Researcher: What surface does the binder cover on the target, the C-terminal domain of the bacterial capsular polysaccharide assembling protein CapF?

Target: MGKVRRLAIGEKAWTDARGWVLNPLPLAGLEGKPLGNFHVASMQPGAIRGNHAHGSAAEWLLFCGGPAALIAGEEEILVSGTEPELFEIPPGLPHAIVNRSDREIFVVVFYEEKELQTAPAKLL

Starting binder: SNMSKEELLKKYREEYKKLFEEFQYLLGKLFQAYIDGNDEETDKYFYKLQETIKKINEVSDKIKEVEKQ

Modelled complex:
Amino acid sequence: MGKVRRLAIGEKAWTDARGWVLNPLPLAGLEGKPLGNFHVASMQPGAIRGNHAHGSAAEWLLFCGGPAALIAGEEEILVSGTEPELFEIPPGLPHAIVNRSDREIFVVVFYEEKELQTAPAKLL
Amino acid sequence: SNMSKEELLKKYREEYKKLFEEFQYLLGKLFQAYIDGNDEETDKYFYKLQETIKKINEVSDKIKEVEKQ
């Protein structure tokens, strides 16, 4: 079973004081590919999402905000929220995310495949 | 239609590229509004981002449908 990877956003995450541009697809190796289950979710303070595993496809999570946490397998990964953070979750790895801030945060979620095999896995 | 499979895929892939560029811009605006603590702007860009993502999903479905032909 693989491990979560933090994907380096580097210079693609910030361009000037007016704003920045992030292209997550080259970082995920998905450039030019149609995406499945592509969505953005908001998470109220204390909200938990996930508590599951996907058997057939990797999942990418792009956090906009924090502090938050990504629990994946036996790891706890802290998300500061001071910059966008992108994670790749391998197929089969149980995971959950939690908003540990007092603010609404946003998570962009995408997969290569439209339909996922999903099994519950309570971590939080 | 008067377009070949290859011409139709080129059209949809160009549309996908333009929509994804818009997504990248809106994502940047969302995060900047979040960092600025501007809840009104954050909500505005969240909804615009959702709309753009919906269009991306629709074009992705069209590409997949043509590829099956």

Modeller: It lays two helices across a strand surface bearing the target's F38, V40, L62, F106 and V108, and reaches the surrounding loops. The structures here are computed, so every effect on binding is a prediction and none is a measurement.

Researcher: What happens with Q24A+F31M+Y34W+I53Q?

Modeller: On the binder's first helix, Q24 hydrogen-bonds to target N23, F31 rests on target C64, E83 and P84, and Y34 hydrogen-bonds with target G66 and R103. On the second, I53 covers target F38 to V40. The variant comes out far behind the start in the prediction. It has no reliable placement, and no single mutation can be blamed.

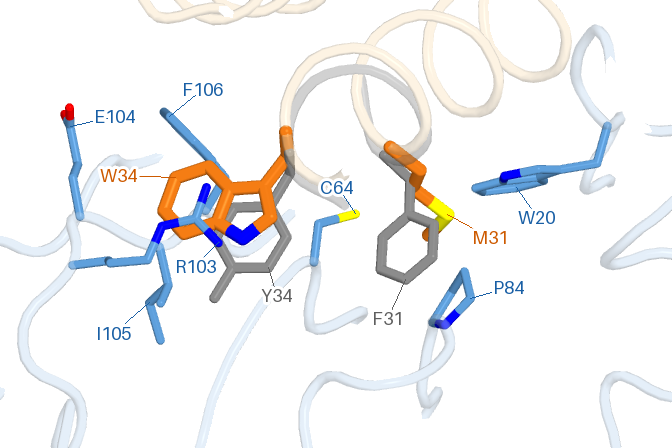
Y34W and F31M overlaid on the earlier pose near target C64, P84 and R103, with old side chains gray, new ones orange and target residues blue. These views use one predicted model apiece and draw its polar contacts as dashes; a bond that most other predictions lack is treated as absent in the text.

Researcher: And Y16R?

Modeller: Y16, on the first helix, hydrogen-bonds to the backbone of target K33. Arginine comes out far behind, with its binding position unresolved. Perhaps a flexible positive side chain is a poor substitute for a ring beside that lysine.

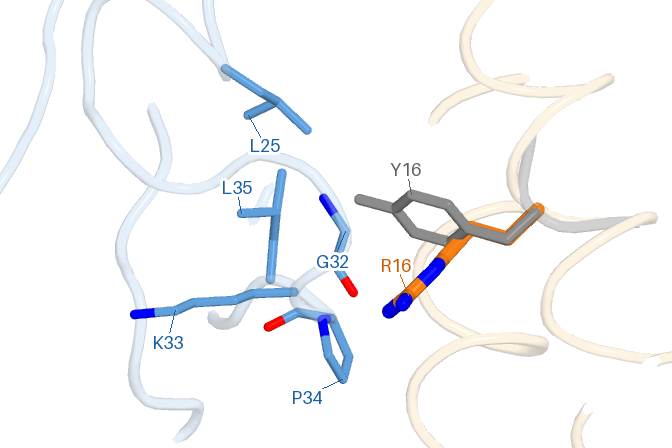
Y16R overlaid on the earlier pose near target K33 and P34.

Researcher: What about L27W?

Modeller: L27 sits midway along the first helix, against target L22 and L62. The prediction puts tryptophan far behind and settles on no pose. Its double ring is probably too bulky for the space.

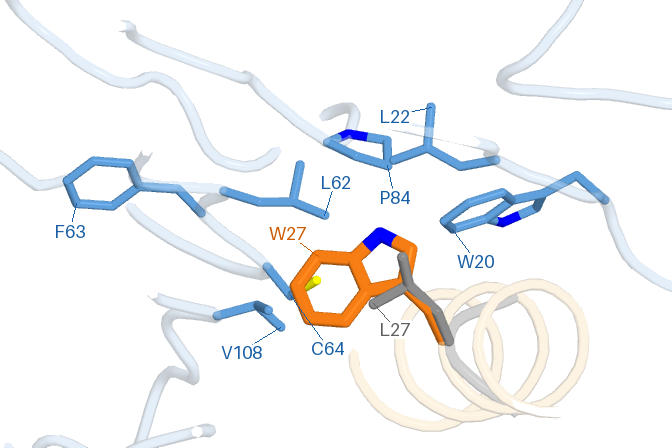
L27W overlaid on the earlier pose near target L22 and L62.

Researcher: How does Y16T+Q24L+I53Y+S60L fare?

Modeller: It replaces the side chains that hydrogen-bond to target K33 and N23, the isoleucine over target F38 to V40, and a second-helix serine touching target P34. It comes out far behind, without a dependable pose. Lost hydrogen bonds or added bulk could be responsible.

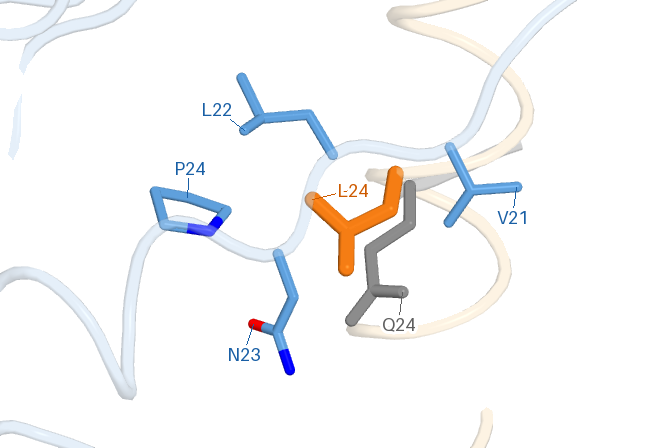
Q24L overlaid on the earlier pose near target L22 and N23.

Researcher: And L27F?

Modeller: The leucine against target L22 and L62 becomes a single aromatic ring. This comes out far behind and cannot be placed with confidence. Together with tryptophan, it suggests that the site suits leucine's shape better than a broad, rigid ring.

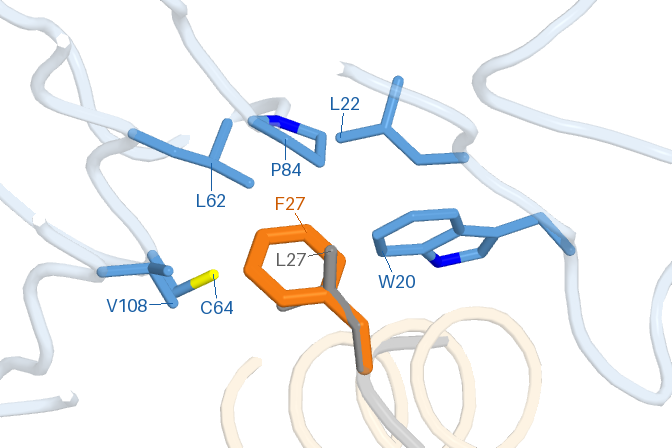
L27F overlaid on the earlier pose near target L22, L62 and V108.

Researcher: What does F46W do?

Modeller: F46, on the second helix, lies against target V40, S42 and F106. The variant comes out far behind in the prediction. Tryptophan keeps those partners and adds target A41, but binder Q24 loses its packing on target L22 and binder Q50 leaves target V40. The larger ring may prop the helices away from the surface.

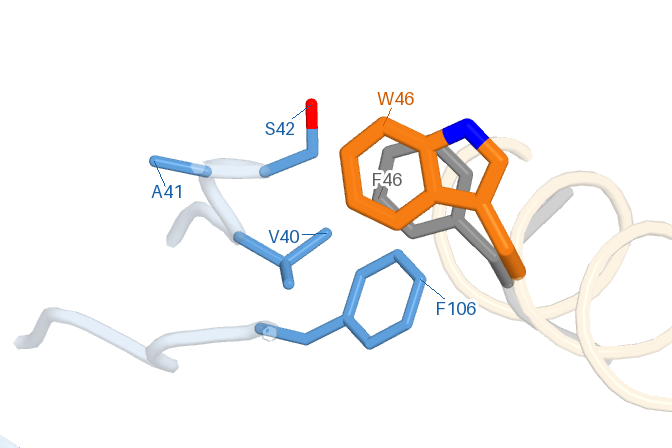
F46W beside target V40, A41, S42 and F106.

Researcher: What about F31M alone?

Modeller: F31 rests on target C64, E83 and P84. Methionine comes out behind, by a plain but not large margin. It keeps those neighbours and also reaches target W20, so more partners need not mean stronger predicted binding. A flat ring probably fits against the proline better than a flexible chain.

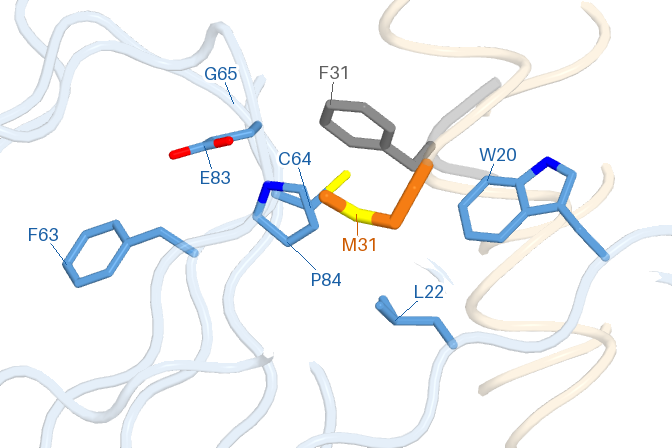
F31M among target W20, C64, E83 and P84.

Researcher: And F20W+F31H+I35R+L49V?

Modeller: On the first helix, F20 meets target L25 and F38, F31 fills the site by target P84, and I35 grazes target G81. On the second, L49 touches target V40. The combination comes out far behind, with no trustworthy pose. It alters the size or polarity of several hydrophobic side chains, and their effects cannot be separated.

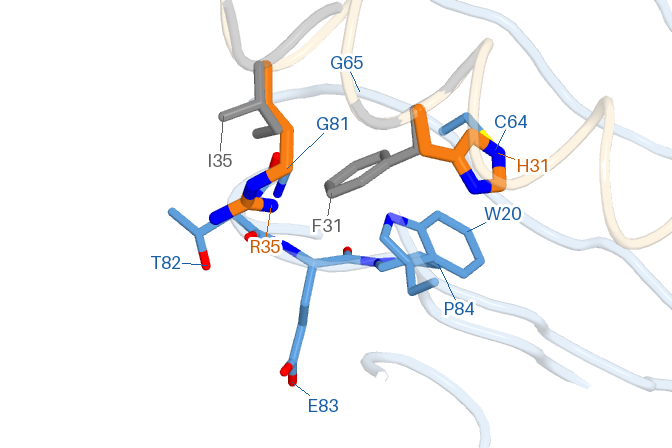
F31H and I35R overlaid on the earlier pose near target C64, G81 and P84.

Researcher: How about Y16H+F23W+L30V+F31H?

Modeller: All are on the first helix. Y16 bonds to target K33, F23 covers target P24, F38 and V108, L30 touches target F106, and F31 lies by target P84. The prediction leaves this variant far behind and its placement uncertain. It shares F31H with the previous one, but histidine is never tested alone.

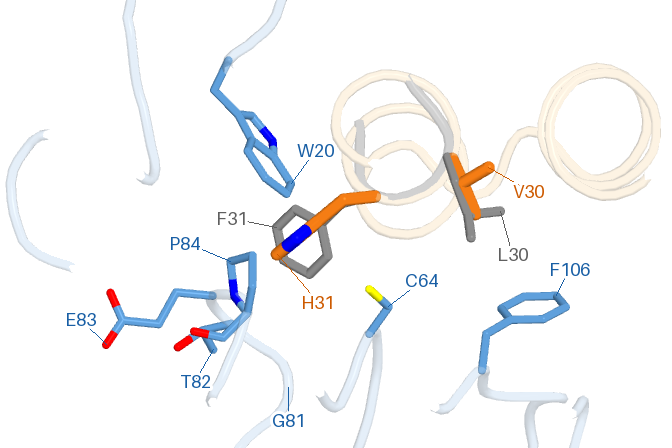
F31H and L30V overlaid on the earlier pose near target C64, P84 and F106.

Researcher: What happens with G28V?

Modeller: G28, on the first helix, only brushes target W20. Valine comes out far behind, and no convincing complex emerges. Glycine may leave room for the target's loop, and a side chain branched next to the backbone is also a modest helix former.

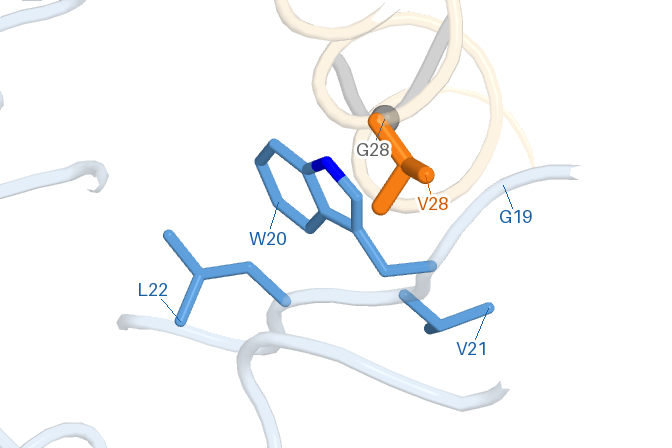
G28V overlaid on the earlier pose near target W20 and V21.

Researcher: And Y34W alone?

Modeller: Y34, near the end of the first helix, lies against target G65, R103 and I105. It hydrogen-bonds to the backbone of target G66, and its own backbone bonds to target R103. Tryptophan comes out ahead in the prediction, making this the best design so far, on which the next variants are built.

It keeps the R103 bond, trades the G66 bond for one to the backbone of target E104, and adds packing on target G66 and F106. The larger ring, with its NH donor, seems to suit this spot. Elsewhere, binder K29 and D36 form salt bridges with target D16 and R18, and binder Q32 meets R18, while binder F20 loses target F38.

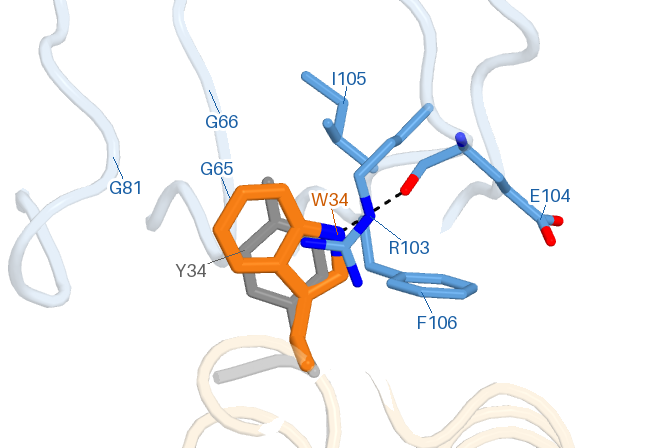
Y34W among target G65, G66, R103, E104 and F106.

Researcher: What does L30I do?

Modeller: L30 presses on target F106. Its isomer comes out far behind the best design so far. Isoleucine still touches F106, but the binder's links to target D16 and R18 disappear as other first-helix contacts form. Branching nearer the backbone may shift the helix, though the local contact doesn't explain so large a drop.

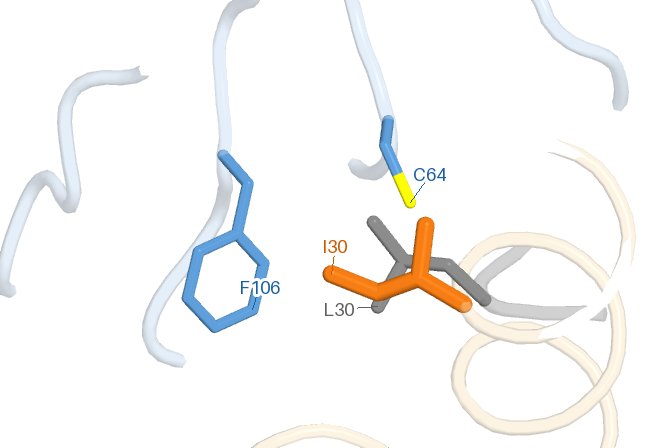
L30I beside target C64 and F106.

Researcher: And N57F?

Modeller: N57, on the second helix, hydrogen-bonds to the backbone of target F38. Phenylalanine comes out far behind in the prediction. It packs against target N37 and F38 without that bond, and binder F23 loses target V108, among other shifts. A rigid ring may sit awkwardly on this strand.

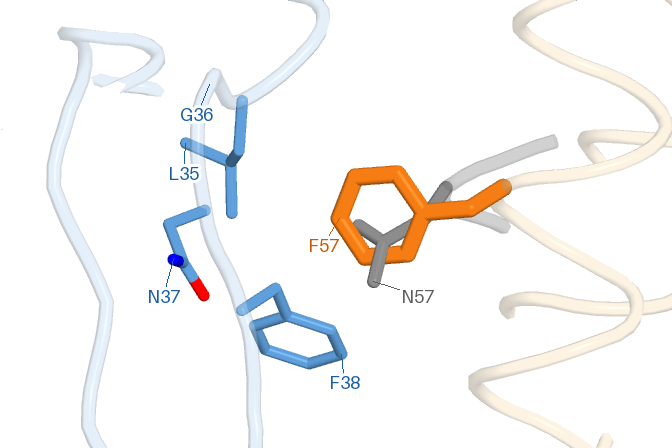
N57F beside target N37 and F38.

Researcher: What about L27V+G37Q+F46I+N57I?

Modeller: Here L27 contacts target W20, L22, L62 and C64, and G37, in the binder's loop, skims target R103. F46 covers target V40, S42 and F106, while N57 bonds to target F38. The variant comes out far behind, and the binder shifts position. V27 touches only target L62 and P84, and I46 only target F106. Q37 packs on target R103 and I57 on target G36 to F38, which apparently cannot make up for the thinner central packing.

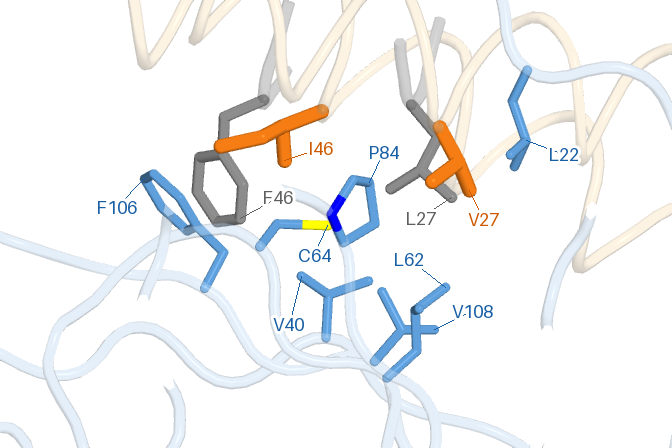
L27V and F46I near target L22, V40, L62 and F106.

Researcher: How does F20N+W34L+I35T+T42I fare?

Modeller: F20 has no lasting target contact in this design. W34 packs and bonds around target R103 and E104, I35 touches target T82, and T42, on the second helix, touches target F106. The prediction ranks the variant far behind and gives it no firm placement. Leucine cannot donate tryptophan's side-chain hydrogen bond, though the other mutations may matter as much.

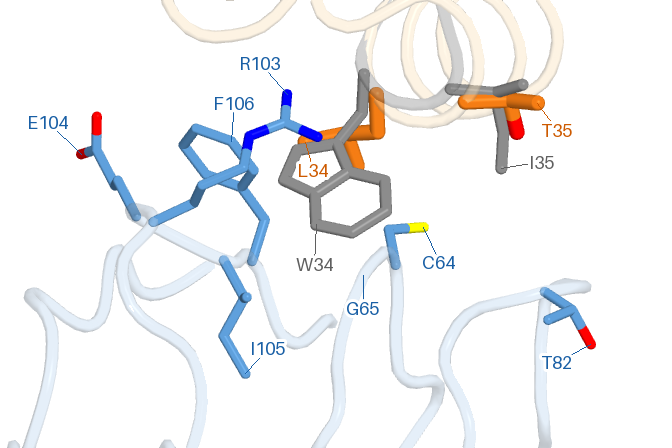
W34L and I35T overlaid on the earlier pose near target T82, R103 and E104.

Researcher: And Y16K+Q24A+F31M+I53Q?

Modeller: Y16 bonds to target K33, and Q24 now only grazes target L22. F31 sits among target W20, C64 and T82 to P84, and I53 covers target F38 to V40. This comes out far behind, with the pose in doubt. F31M loses ground alone and Y16K resembles Y16R, so either could contribute.

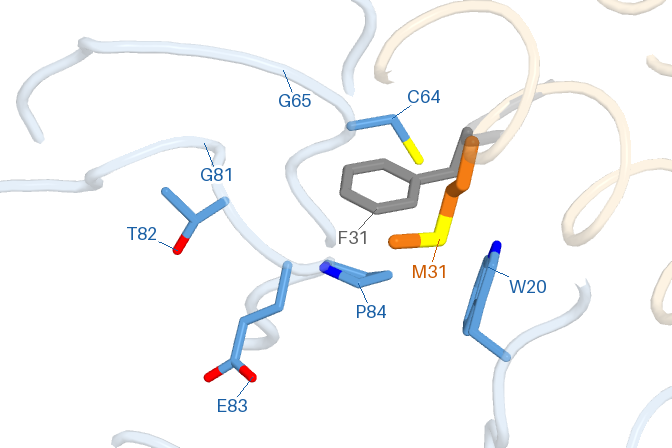
F31M overlaid on the earlier pose near target W20, C64 and P84.

Researcher: What happens with R13Y+Q24A+I53S+N57M?

Modeller: R13, on the first helix, has no regular partner on the target. Q24 grazes target L22, I53 covers target F38 to V40, and N57 bonds to the backbone of target F38. In the prediction this variant comes out ahead, so these mutations join Y34W in the best design so far.

A24 packs on target V21, L22 and N23 and makes a backbone-to-backbone hydrogen bond with L22, perhaps because its small size lets the loop approach. M57 lies along target L35, N37 and F38, S53 keeps only F38, and Y13 brushes target G32 and P34. Binder F20 regains target F38, while binder K29 and Q32 lose target D16 and R18. The credit belongs to the set, especially as Q24A also appears in variants that fall far behind.

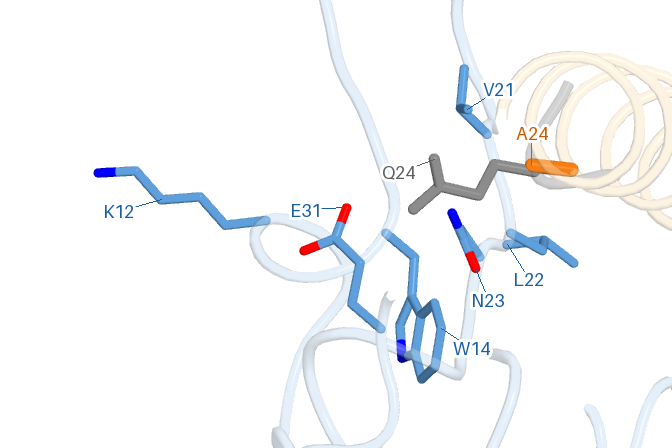
Q24A beside target V21, L22 and N23.

Researcher: And L30R?

Modeller: L30 still rests on target F106. Arginine comes out far behind, and the binder has no assured position. A long, charged side chain probably fits poorly at this hydrophobic contact, where even isoleucine falls short.

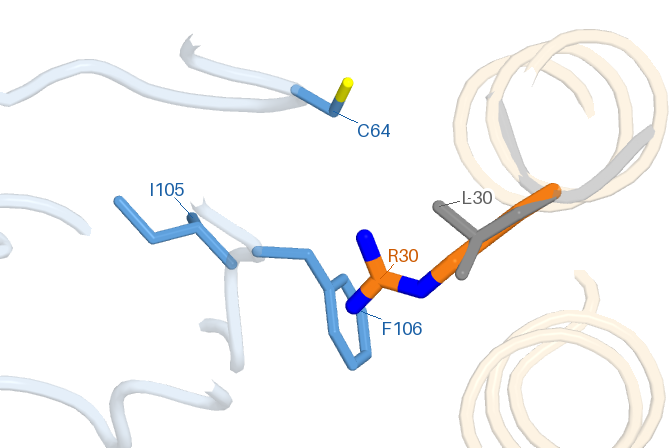
L30R overlaid on the earlier pose near target C64 and F106.

Researcher: What about Q50K?

Modeller: Q50, on the second helix, makes only glancing contact with target V40. Lysine comes out about level in the prediction and is not carried forward. It touches V40 just as lightly, so its charge probably stays exposed to solvent.

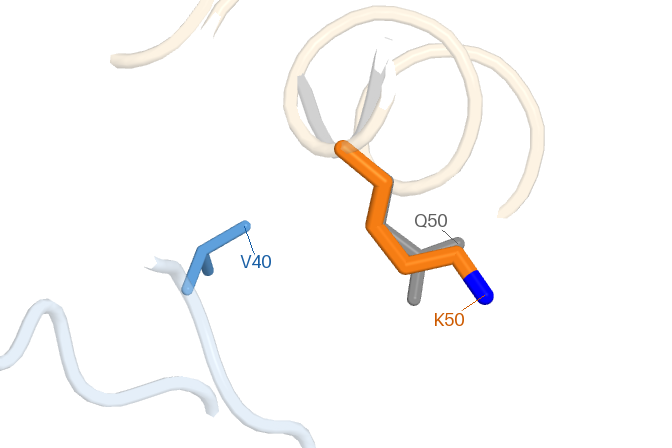
Q50K beside target V40.

Researcher: Which design is best overall?

Modeller: The one carrying R13Y+Q24A+Y34W+I53S+N57M. It comes out far ahead of the start in the prediction, with a confidently modelled interface.

Final binder: SNMSKEELLKKYYEEYKKLFEEFAYLLGKLFQAWIDGNDEETDKYFYKLQETSKKIMEVSDKIKEVEKQ

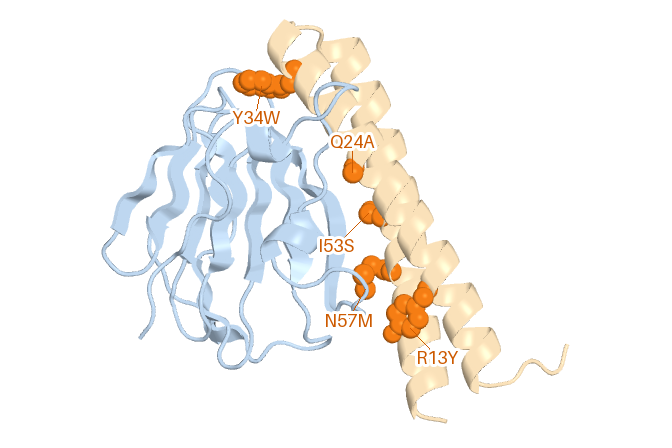
The final complex, with the target pale blue, the binder pale orange and the side chains that differ from the start as orange spheres.

Researcher: What does this target want from a binder?

Modeller: The predictions favor closely fitted hydrophobic side chains: binder L27 against target L22, C64 and V108, L30 and F46 against target F106, and F31 by target P84. Binder F20 and F23 cover target F38, though neither is tested alone. At the edges, the predictions favor Y16 bonding to the backbone of target K33 and W34 to that of target E104. Small A24 and S53 with flexible M57 are favored as a set with Y13, while binder position 50 takes glutamine or lysine.

On the binder, they argue against aromatic rings at 27 or 57, tryptophan at 46, valine at 28, methionine at 31, isoleucine at 30, and arginine at 16 or 30. Extra bulk is favored at 34, where it comes with a hydrogen bond to the target's backbone, while across the centre the predictions favor keeping the shapes that already fit.